Helices studded with histidines pose a chemical problem for a binder: each ring offers a flat face to cover and polar nitrogens to satisfy. This site, on a STAS/SEC14 domain-containing protein from an unclassified Sphingomonas, mixes such rings with greasy side chains, exposed glycines, glutamines and arginine. The binder is a nanobody (VHH), numbered sequentially along its chain. All structures and effects here come from a prediction model, and real binding may differ.

Target: MSAAAVIARPLDGFAPGSSTLLPGPLDLAVEPESGLVIVSGHGLWTPSQLHAHLRDYHDLLGRIRKPGGHVRVLVNLKDVGVQTPQVTQVLAGGTMHCHLDGDRIAMIVPGSLAKMQMRRILGTRLHEYFISEVAARLWLASGA

Starting nanobody: EVQLVESGGGLVQAGGSLRLSCVASGITFGLGFTAWYRQPPGNERDWVATIGPTFTVYADSVKGRFTVSRDNAKNTLYLQMNSLEPEDTATYYCWDLSRDIWGQGTLVTVSS

Predicted complex (target, then binder):
Amino acid sequence: MSAAAVIARPLDGFAPGSSTLLPGPLDLAVEPESGLVIVSGHGLWTPSQLHAHLRDYHDLLGRIRKPGGHVRVLVNLKDVGVQTPQVTQVLAGGTMHCHLDGDRIAMIVPGSLAKMQMRRILGTRLHEYFISEVAARLWLASGA
Amino acid sequence: EVQLVESGGGLVQAGGSLRLSCVASGITFGLGFTAWYRQPPGNERDWVATIGPTFTVYADSVKGRFTVSRDNAKNTLYLQMNSLEPEDTATYYCWDLSRDIWGQGTLVTVSS
Repeated sequence: MSAAAVIARPLDGFAPGSSTLLPGPLDLAVEPESGLVIVSGHGLWTPSQLHAHLRDYHDLLGRIRKPGGHVRVLVNLKDVGVQTPQVTQVLAGGTMHCHLDGDRIAMIVPGSLAKMQMRRILGTRLHEYFISEVAARLWLASGA
Repeated sequence: EVQLVESGGGLVQAGGSLRLSCVASGITFGLGFTAWYRQPPGNERDWVATIGPTFTVYADSVKGRFTVSRDNAKNTLYLQMNSLEPEDTATYYCWDLSRDIWGQGTLVTVSS
């Protein structure tokens, strides 16, 4: 009945290549100088918030990806609380859906326990895990 | 050219069951990331369930009562709804991540 209005759901405040304009516990941006995709998480999330983020993330990666190329992503989760298993599964499955072989995702996590948990969930094929942002950025730069 | 069409909604008594369908054209559900949402009258759209290539997750309010399944031959996603309650009354939508498209919705009314 109202599918047309639903299909045209706006991405208010989002613009590729600029600072994140989306409100909420997950922020998305591209650093102009480095070309890195920056994801910052805060607090606790709902599956609906993750779906909105994943939609924007998928769209952004599609817009910036060069043919045959890869993307580099810095994910800052230092200030994220313990999430529900449902949220964790949506995040893992959804981001896996968005990534291609050769992509590099550096995860900044609050500590050793979170590092172990995230490594178990997301693996090490495309992801590497850090407590230090400096280390994460060096890893992203070194894997050219 | 890409469309999602929901069907199977209707009026049902509390405790009853319905099966909703979401038929896709222009995309293939088997490798997709799709979700069911619902919008109760006068309220915002709420998440119901998500299905991906290797996982299915449900909102706490429907877990144990609703089941998502997929028929790849018919390119159709199903939502089996059992033990329906009046608070399940809503327009149900399916949504596809890759194309960011929604279906038109199908209305489910659960009477007490």

Target residues are labelled as such, and all others belong to the nanobody. At the start, Phe33 in CDR1 lies against target His51, Leu54, Gly93, Gly94 and His97. Tyr37 and Thr50 hydrogen-bond to target His51, while Asp100 in CDR3 forms a salt bridge with target Arg55. This design is the first running best.

## Mutant 1: positions 32 and 98

Problem: Is the Gly32→Met, Ser98→Arg mutant predicted to bind more strongly or more weakly than the starting design?

Solution: More strongly, and it becomes the running best. In CDR1, Met32 rests against target His97, which glycine only grazed. In CDR3, Arg98 trades serine's hydrogen bond to that histidine for light contact with it and target His58. Phe55 also gains target Val90. Added nonpolar contact may help, but neither mutation is tested alone.

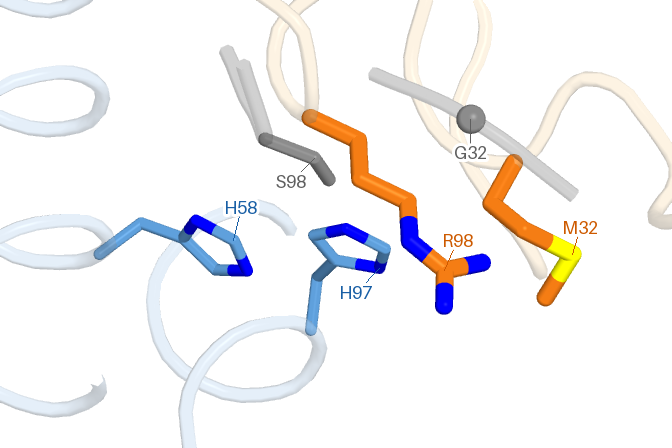
Gly32→Met and Ser98→Arg near target His58 and His97, with old side chains gray, new ones orange and target residues blue. Throughout, dashed lines are the polar contacts of just the one model drawn; the text goes by what most predictions agree on, which may be fewer bonds.

## Mutant 2: position 55

Problem: Suppose Phe55→Lys were present. Would the predicted binding be poorer?

Solution: Yes, far poorer. Phe55 in CDR2 covers target Gln89, Val90 and Gly93, and with lysine the model finds no reliable binding arrangement. Glycine leaves the helix surface exposed, which probably suits a flat ring better than a flexible, charged chain. Phe55 stays.

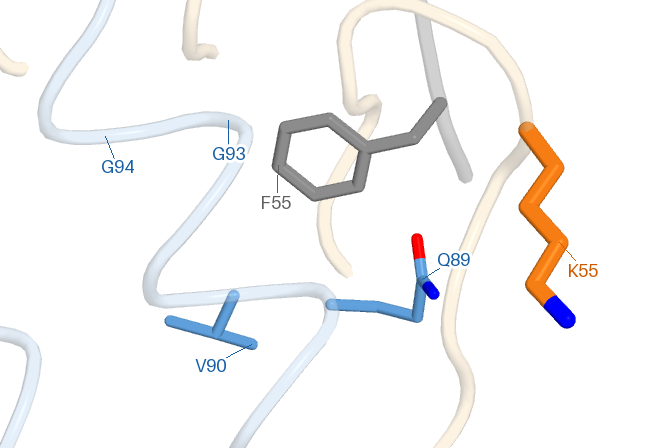
Phe55→Lys with target Gln89, Val90, Gly93 and Gly94.

## Mutant 3: position 53

Problem: Does Pro53→Lys improve or worsen predicted binding?

Solution: It improves it, and is carried forward. Pro53 in CDR2 had no consistent contact, and lysine only brushes target His97. Elsewhere, Trp95, Leu97 and Arg98 gain contact with target Arg55, His51 and His58 respectively, while Met32 loses target His97 and Phe33 loses target His51 and Gly93. Removing proline may let the loop resettle, but the contacts give no clear explanation.

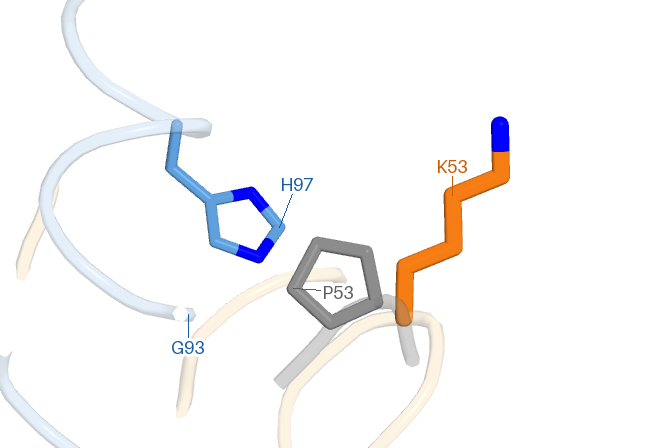
Pro53→Lys with target Gly93 and His97.

## Mutant 4: position 100

Problem: Is the Asp100→Asn mutant expected to be a stronger or weaker binder than the running best?

Solution: Much weaker, so Asp100 stays. In the running best, it touches target Arg9 and Arg55, and its salt bridge now goes to Arg9. Asparagine keeps only the Arg55 contact, and neighbouring contacts rearrange. The two side chains are nearly the same size, so the lost negative charge is the likely cause.

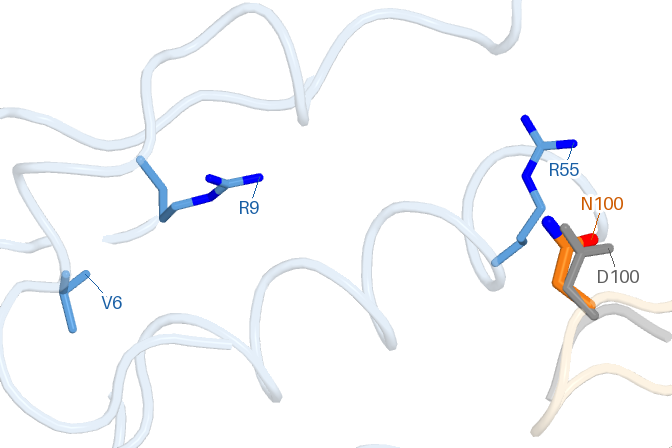
Asp100→Asn with target Val6, Arg9 and Arg55.

## Mutant 5: position 50

Problem: With Thr50→Val, would the nanobody be a poorer binder in the model?

Solution: Yes, by a wide margin, and Thr50 is kept. This CDR2 residue hydrogen-bonds to target His51, whereas the valine mutant cannot be placed with confidence. Valine has threonine's shape with a methyl in place of the hydroxyl, which suggests that the hydrogen bond matters.

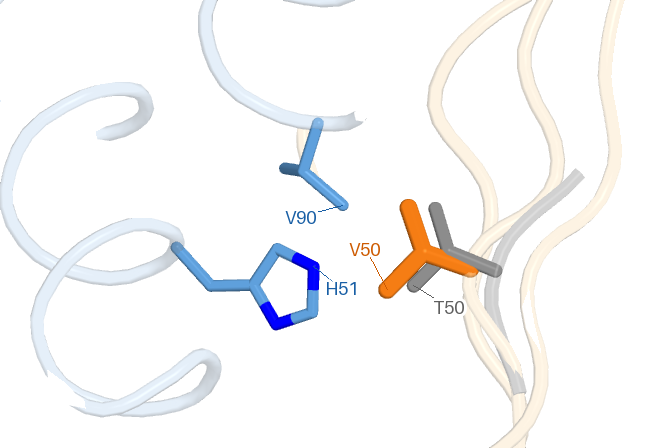
Thr50→Val laid onto the earlier design's pose, with target His51 and Val90.

## Mutant 6: positions 55 and 98

Problem: Do Phe55→Leu and Arg98→Leu together improve or worsen the computed binding?

Solution: They worsen it greatly, and both are dropped. Phe55 had covered target Val90 and Gly93, while Arg98 lay against target His58 and hydrogen-bonded to it through the backbone. No dependable complex emerges. Leucine offers neither a flat ring nor arginine's reach, but either mutation could be responsible.

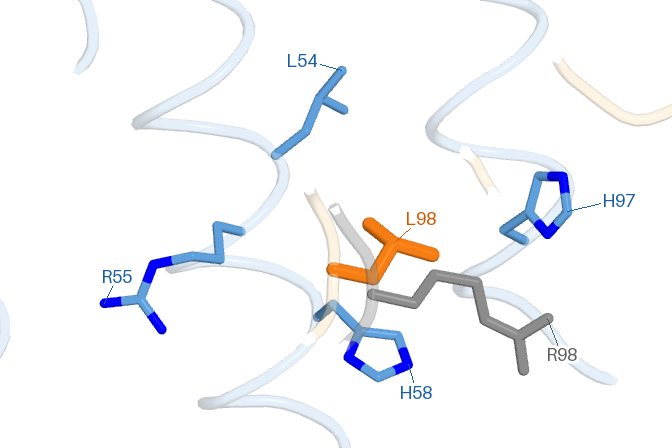
Arg98→Leu with target Leu54, Arg55, His58 and His97.

## Mutant 7: positions 35 and 97

Problem: Is the Ala35→Leu, Leu97→Tyr mutant predicted to be stronger or weaker than the running best?

Solution: Far weaker, and it is set aside. Ala35 in CDR1 had no regular target contact, and Leu97 in CDR3 touched target His51. The mutant's position on the target is uncertain. Leu35 might crowd its neighbours, or the tyrosine might fit poorly; this pair cannot tell us which.

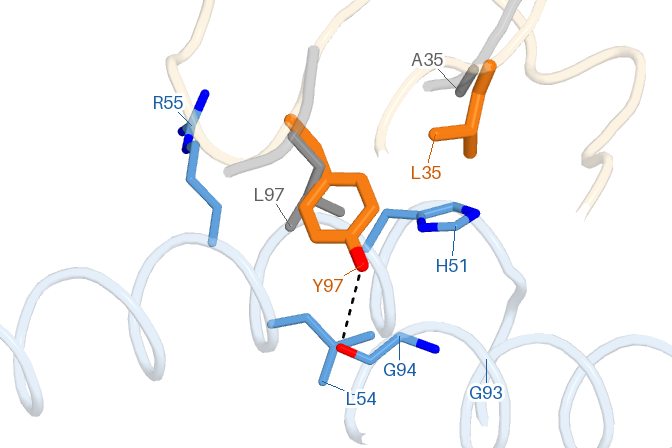
Ala35→Leu and Leu97→Tyr with target His51, Leu54, Arg55, Gly93 and Gly94.

## Mutant 8: positions 57 and 100

Problem: Suppose Val57→Tyr and Asp100→Tyr were present. Would the expected binding suffer?

Solution: Yes, severely, so neither is kept. Val57 in CDR2 sat against target Gln86, Gln89 and Val90, and Asp100 paired with target Arg9. The model no longer docks the nanobody convincingly. Both mutations add bulk and one removes a charge, but their effects are not separated here.

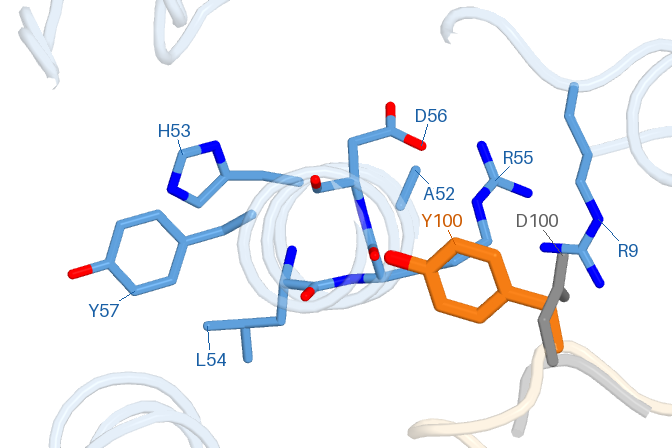
Asp100→Tyr laid onto the earlier design's pose, with target residues including Arg9, Arg55 and Asp56.

## Mutant 9: position 50

Problem: Does Thr50→Ile help or harm predicted binding?

Solution: It harms it badly, and Thr50 remains. No trustworthy complex replaces the one in which threonine bonds to target His51. Like valine, isoleucine lacks a hydroxyl, and its extra nonpolar surface apparently cannot compensate.

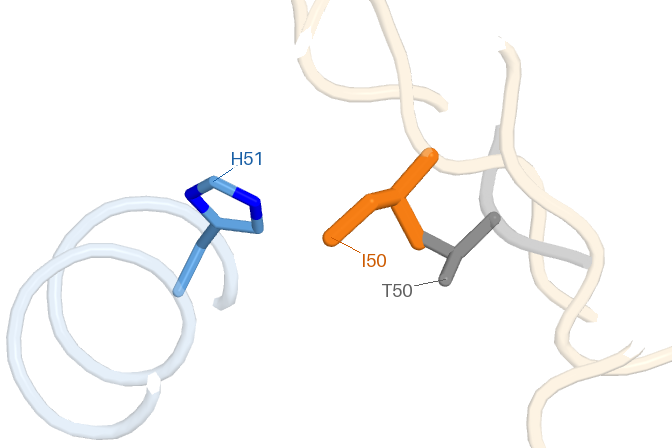
Thr50→Ile with target His51.

## Mutant 10: positions 97 and 98

Problem: Is the Leu97→His, Arg98→Glu mutant a stronger or weaker binder in the prediction?

Solution: Much weaker, leaving the running best unchanged. Leu97 and Arg98 had met target His51 and His58 respectively, and the mutant has no well-defined placement. Making a greasy position polar and reversing the adjacent charge could each upset CDR3.

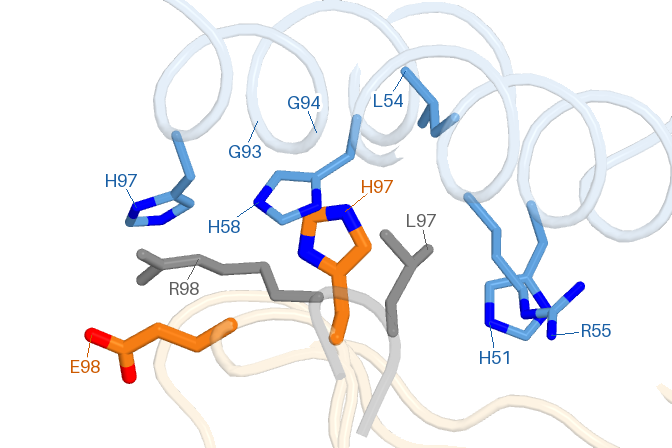
Leu97→His and Arg98→Glu with target residues including His51, Arg55, His58 and His97.

## Mutant 11: position 97

Problem: Suppose Leu97→Phe were present. Would the modelled binding be poorer?

Solution: No, better, and this becomes the running best. Where leucine touched target His51, phenylalanine nestles among target Leu54, Arg55, His58, His97 and Cys98, and its backbone hydrogen-bonds to target Arg55. The nanobody shifts: Thr50 gains target Val90 and the Tyr58 backbone bonds to target Gln86, while Trp47 and Arg98 lose target His51 and His58 respectively. A broad, nonpolar ring seems to fill this space between the helices better.

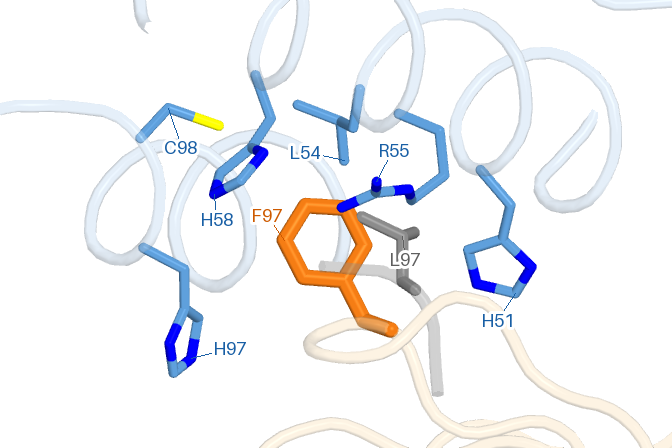
Leu97→Phe with target His51, Leu54, Arg55, His58, His97 and Cys98.

## Mutant 12: position 100

Problem: Does Asp100→Glu improve or worsen the expected binding?

Solution: It worsens it sharply, so Asp100 stays. Aspartate's salt bridge now goes to target Arg55, and glutamate preserves it. However, the nanobody moves, and Thr50, Phe55 and Trp95 lose target Val90, Gln89 and Arg55 respectively. Charge alone seems insufficient: the longer chain may keep its partner at the expense of the fit elsewhere.

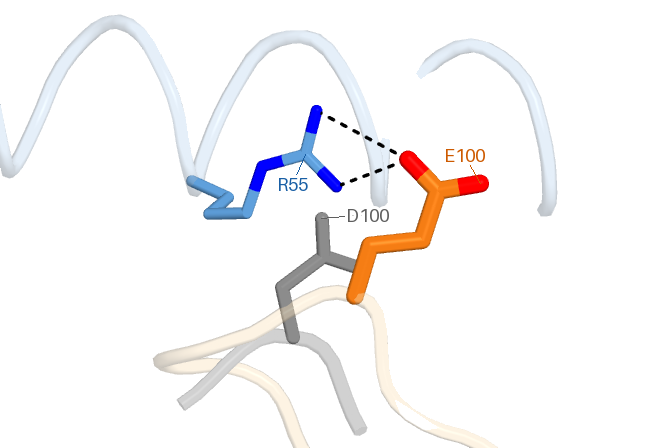
Asp100→Glu with target Arg55, the old binder laid onto the new pose.

## Mutant 13: positions 32 and 97

Problem: Is the Met32→Lys, Phe97→His mutant computed to bind more strongly or more weakly than the running best?

Solution: Far more weakly, and it is discarded. Met32 only skimmed target His97, while Phe97 filled the space beside target Leu54 and Cys98. The model cannot settle on a complex. A smaller, more polar ring may suit that space poorly, though the lysine could also contribute.

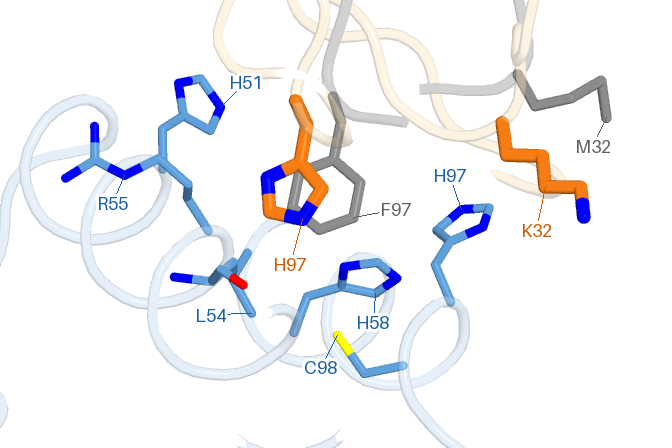
Met32→Lys and Phe97→His with target His51, Leu54, Arg55, His58, His97 and Cys98.

## Mutant 14: position 100

Problem: With Asp100→Tyr alone, would predicted binding be poorer?

Solution: Yes, much poorer, and Asp100 is retained. Tyrosine cannot reproduce the salt bridge to target Arg55, and no credible binding arrangement appears. Together with asparagine and glutamate, it suggests that this position needs to be both short and negative.

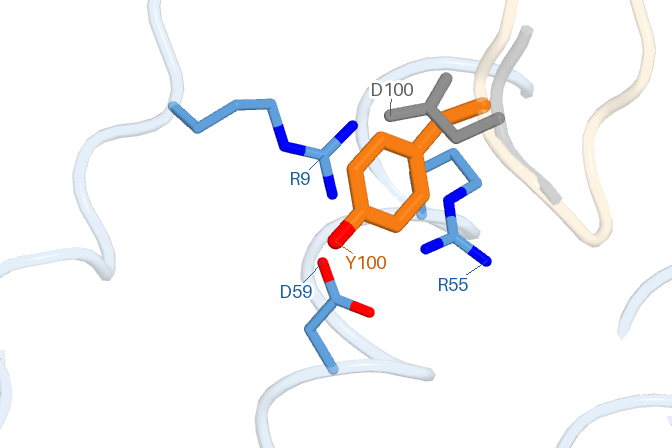
Asp100→Tyr laid onto the earlier design's pose, with target Arg9, Arg55 and Asp59.

## Mutant 15: positions 33 and 58

Problem: Do Phe33→Leu and Tyr58→Leu improve or worsen binding in the model?

Solution: They worsen it substantially, and neither is adopted. Phe33 spanned target His51, Leu54, Gly94 and His97, whereas leucine just reaches Leu54. In CDR2, Leu58 keeps only faint contact with target Gln86, where the Tyr58 backbone made a hydrogen bond. The nanobody shifts, and Phe97 loses its bond to target Arg55. Either ring's removal could loosen the fit.

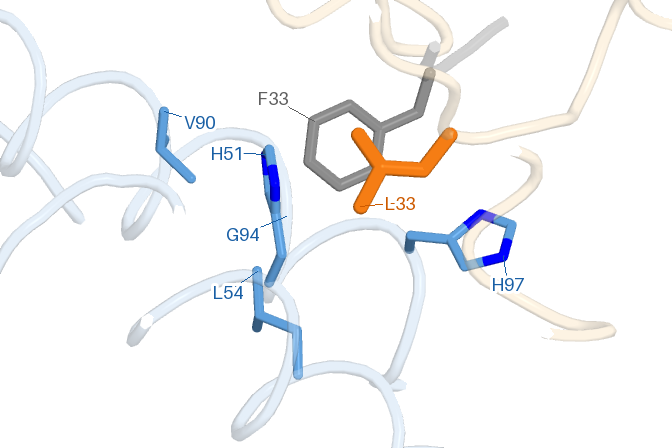
Phe33→Leu with target His51, Leu54, Val90, Gly94 and His97.

## Mutant 16: position 33

Problem: Is the Phe33→Gln mutant predicted to be a stronger or weaker binder?

Solution: Far weaker, so Phe33 stays. Its ring covered target Leu54 and Gly94 between target His51 and His97, and with glutamine the docking becomes unreliable. As the leucine mutant also hinted, this patch probably needs a broad aromatic face.

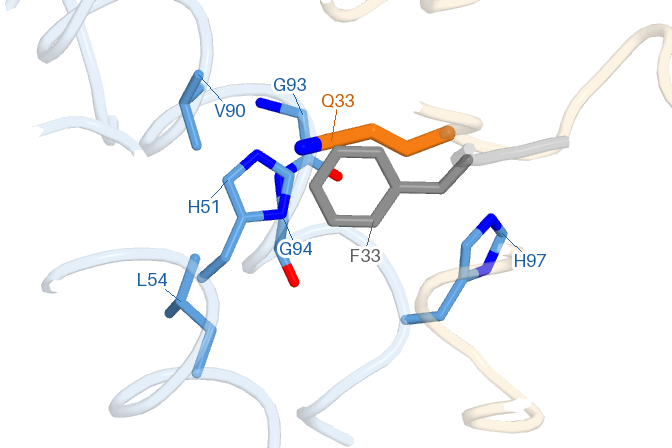
Phe33→Gln with target His51, Leu54, Val90, Gly93, Gly94 and His97.

## Mutant 17: position 50

Problem: Suppose Thr50→Arg were present. Would the computed binding decline?

Solution: Yes, steeply, and Thr50 is kept. Threonine bonds to target His51 and touches target Val90, but the arginine mutant finds no convincing placement. Arginine can donate hydrogen bonds, yet is probably too long for a spot that suits a small hydroxyl-bearing residue.

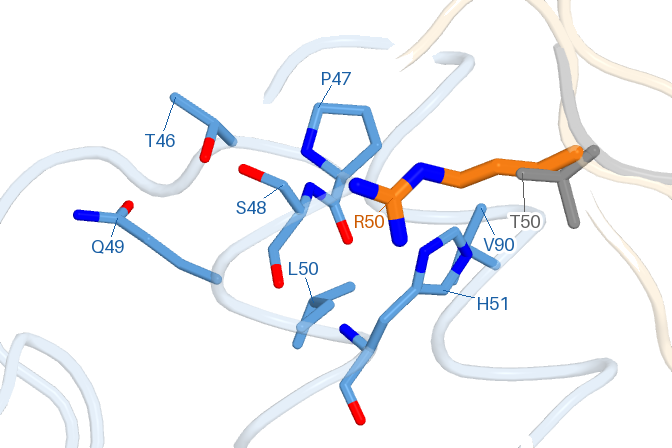
Thr50→Arg laid onto the earlier design's pose, with target residues including Pro47, His51 and Val90.

## Mutant 18: positions 97 and 100

Problem: Do Phe97→Tyr and Asp100→Trp improve or worsen predicted binding?

Solution: They worsen it greatly, and both are dropped. Phe97 had nestled beside target Leu54 and Cys98, and Asp100 had paired with target Arg55. The resulting complex is too uncertain to read. Losing aspartate could be explanation enough, so tyrosine's own effect remains unknown.

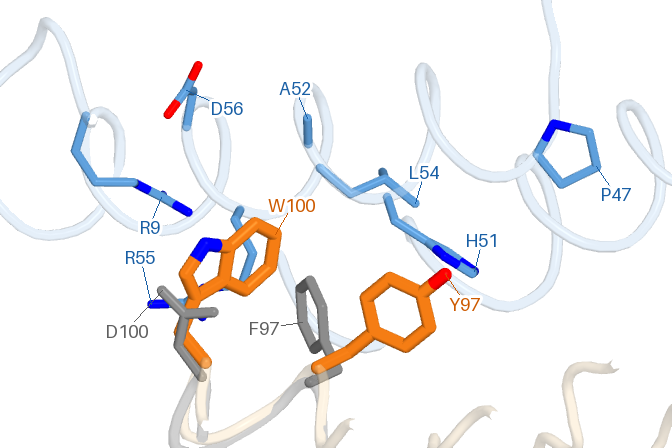
Phe97→Tyr and Asp100→Trp with target residues including Arg9, His51, Leu54 and Arg55.

## What this target wants

The best design overall is mutant 11, which carries Gly32→Met, Pro53→Lys, Leu97→Phe and Ser98→Arg. It is predicted to bind far better than the start, with a confidently modelled interface.

Final nanobody: EVQLVESGGGLVQAGGSLRLSCVASGITFGLMFTAWYRQPPGNERDWVATIGKTFTVYADSVKGRFTVSRDNAKNTLYLQMNSLEPEDTATYYCWDFRRDIWGQGTLVTVSS

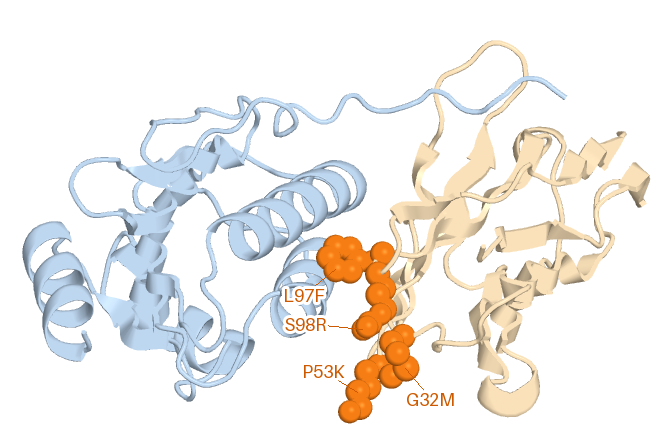
The final complex, with the target pale blue, the nanobody pale orange and side chains that differ from the start as orange spheres.

The predictions favor flat, nonpolar rings against the helices: Phe33 over target Leu54 and Gly94, Phe55 over target Val90 and Gly93, and Phe97 among target Leu54, His58, His97 and Cys98. They also favor two short polar side chains: Thr50, with its hydroxyl at target His51, and Asp100, with its charge at target Arg55.

Around these, Tyr37 and Trp95 meet target His51, while Trp47, Val57, Tyr58 and Asp60 surround target Gln86, though none is tested alone. Met32, Lys53 and Arg98 come with predicted gains but make no firm contact in the final model.

The changes to avoid, by these predictions, are flexible polar or charged chains in place of the rings at 33 and 55, a missing hydroxyl or added bulk at 50, and a neutral or longer side chain at 100.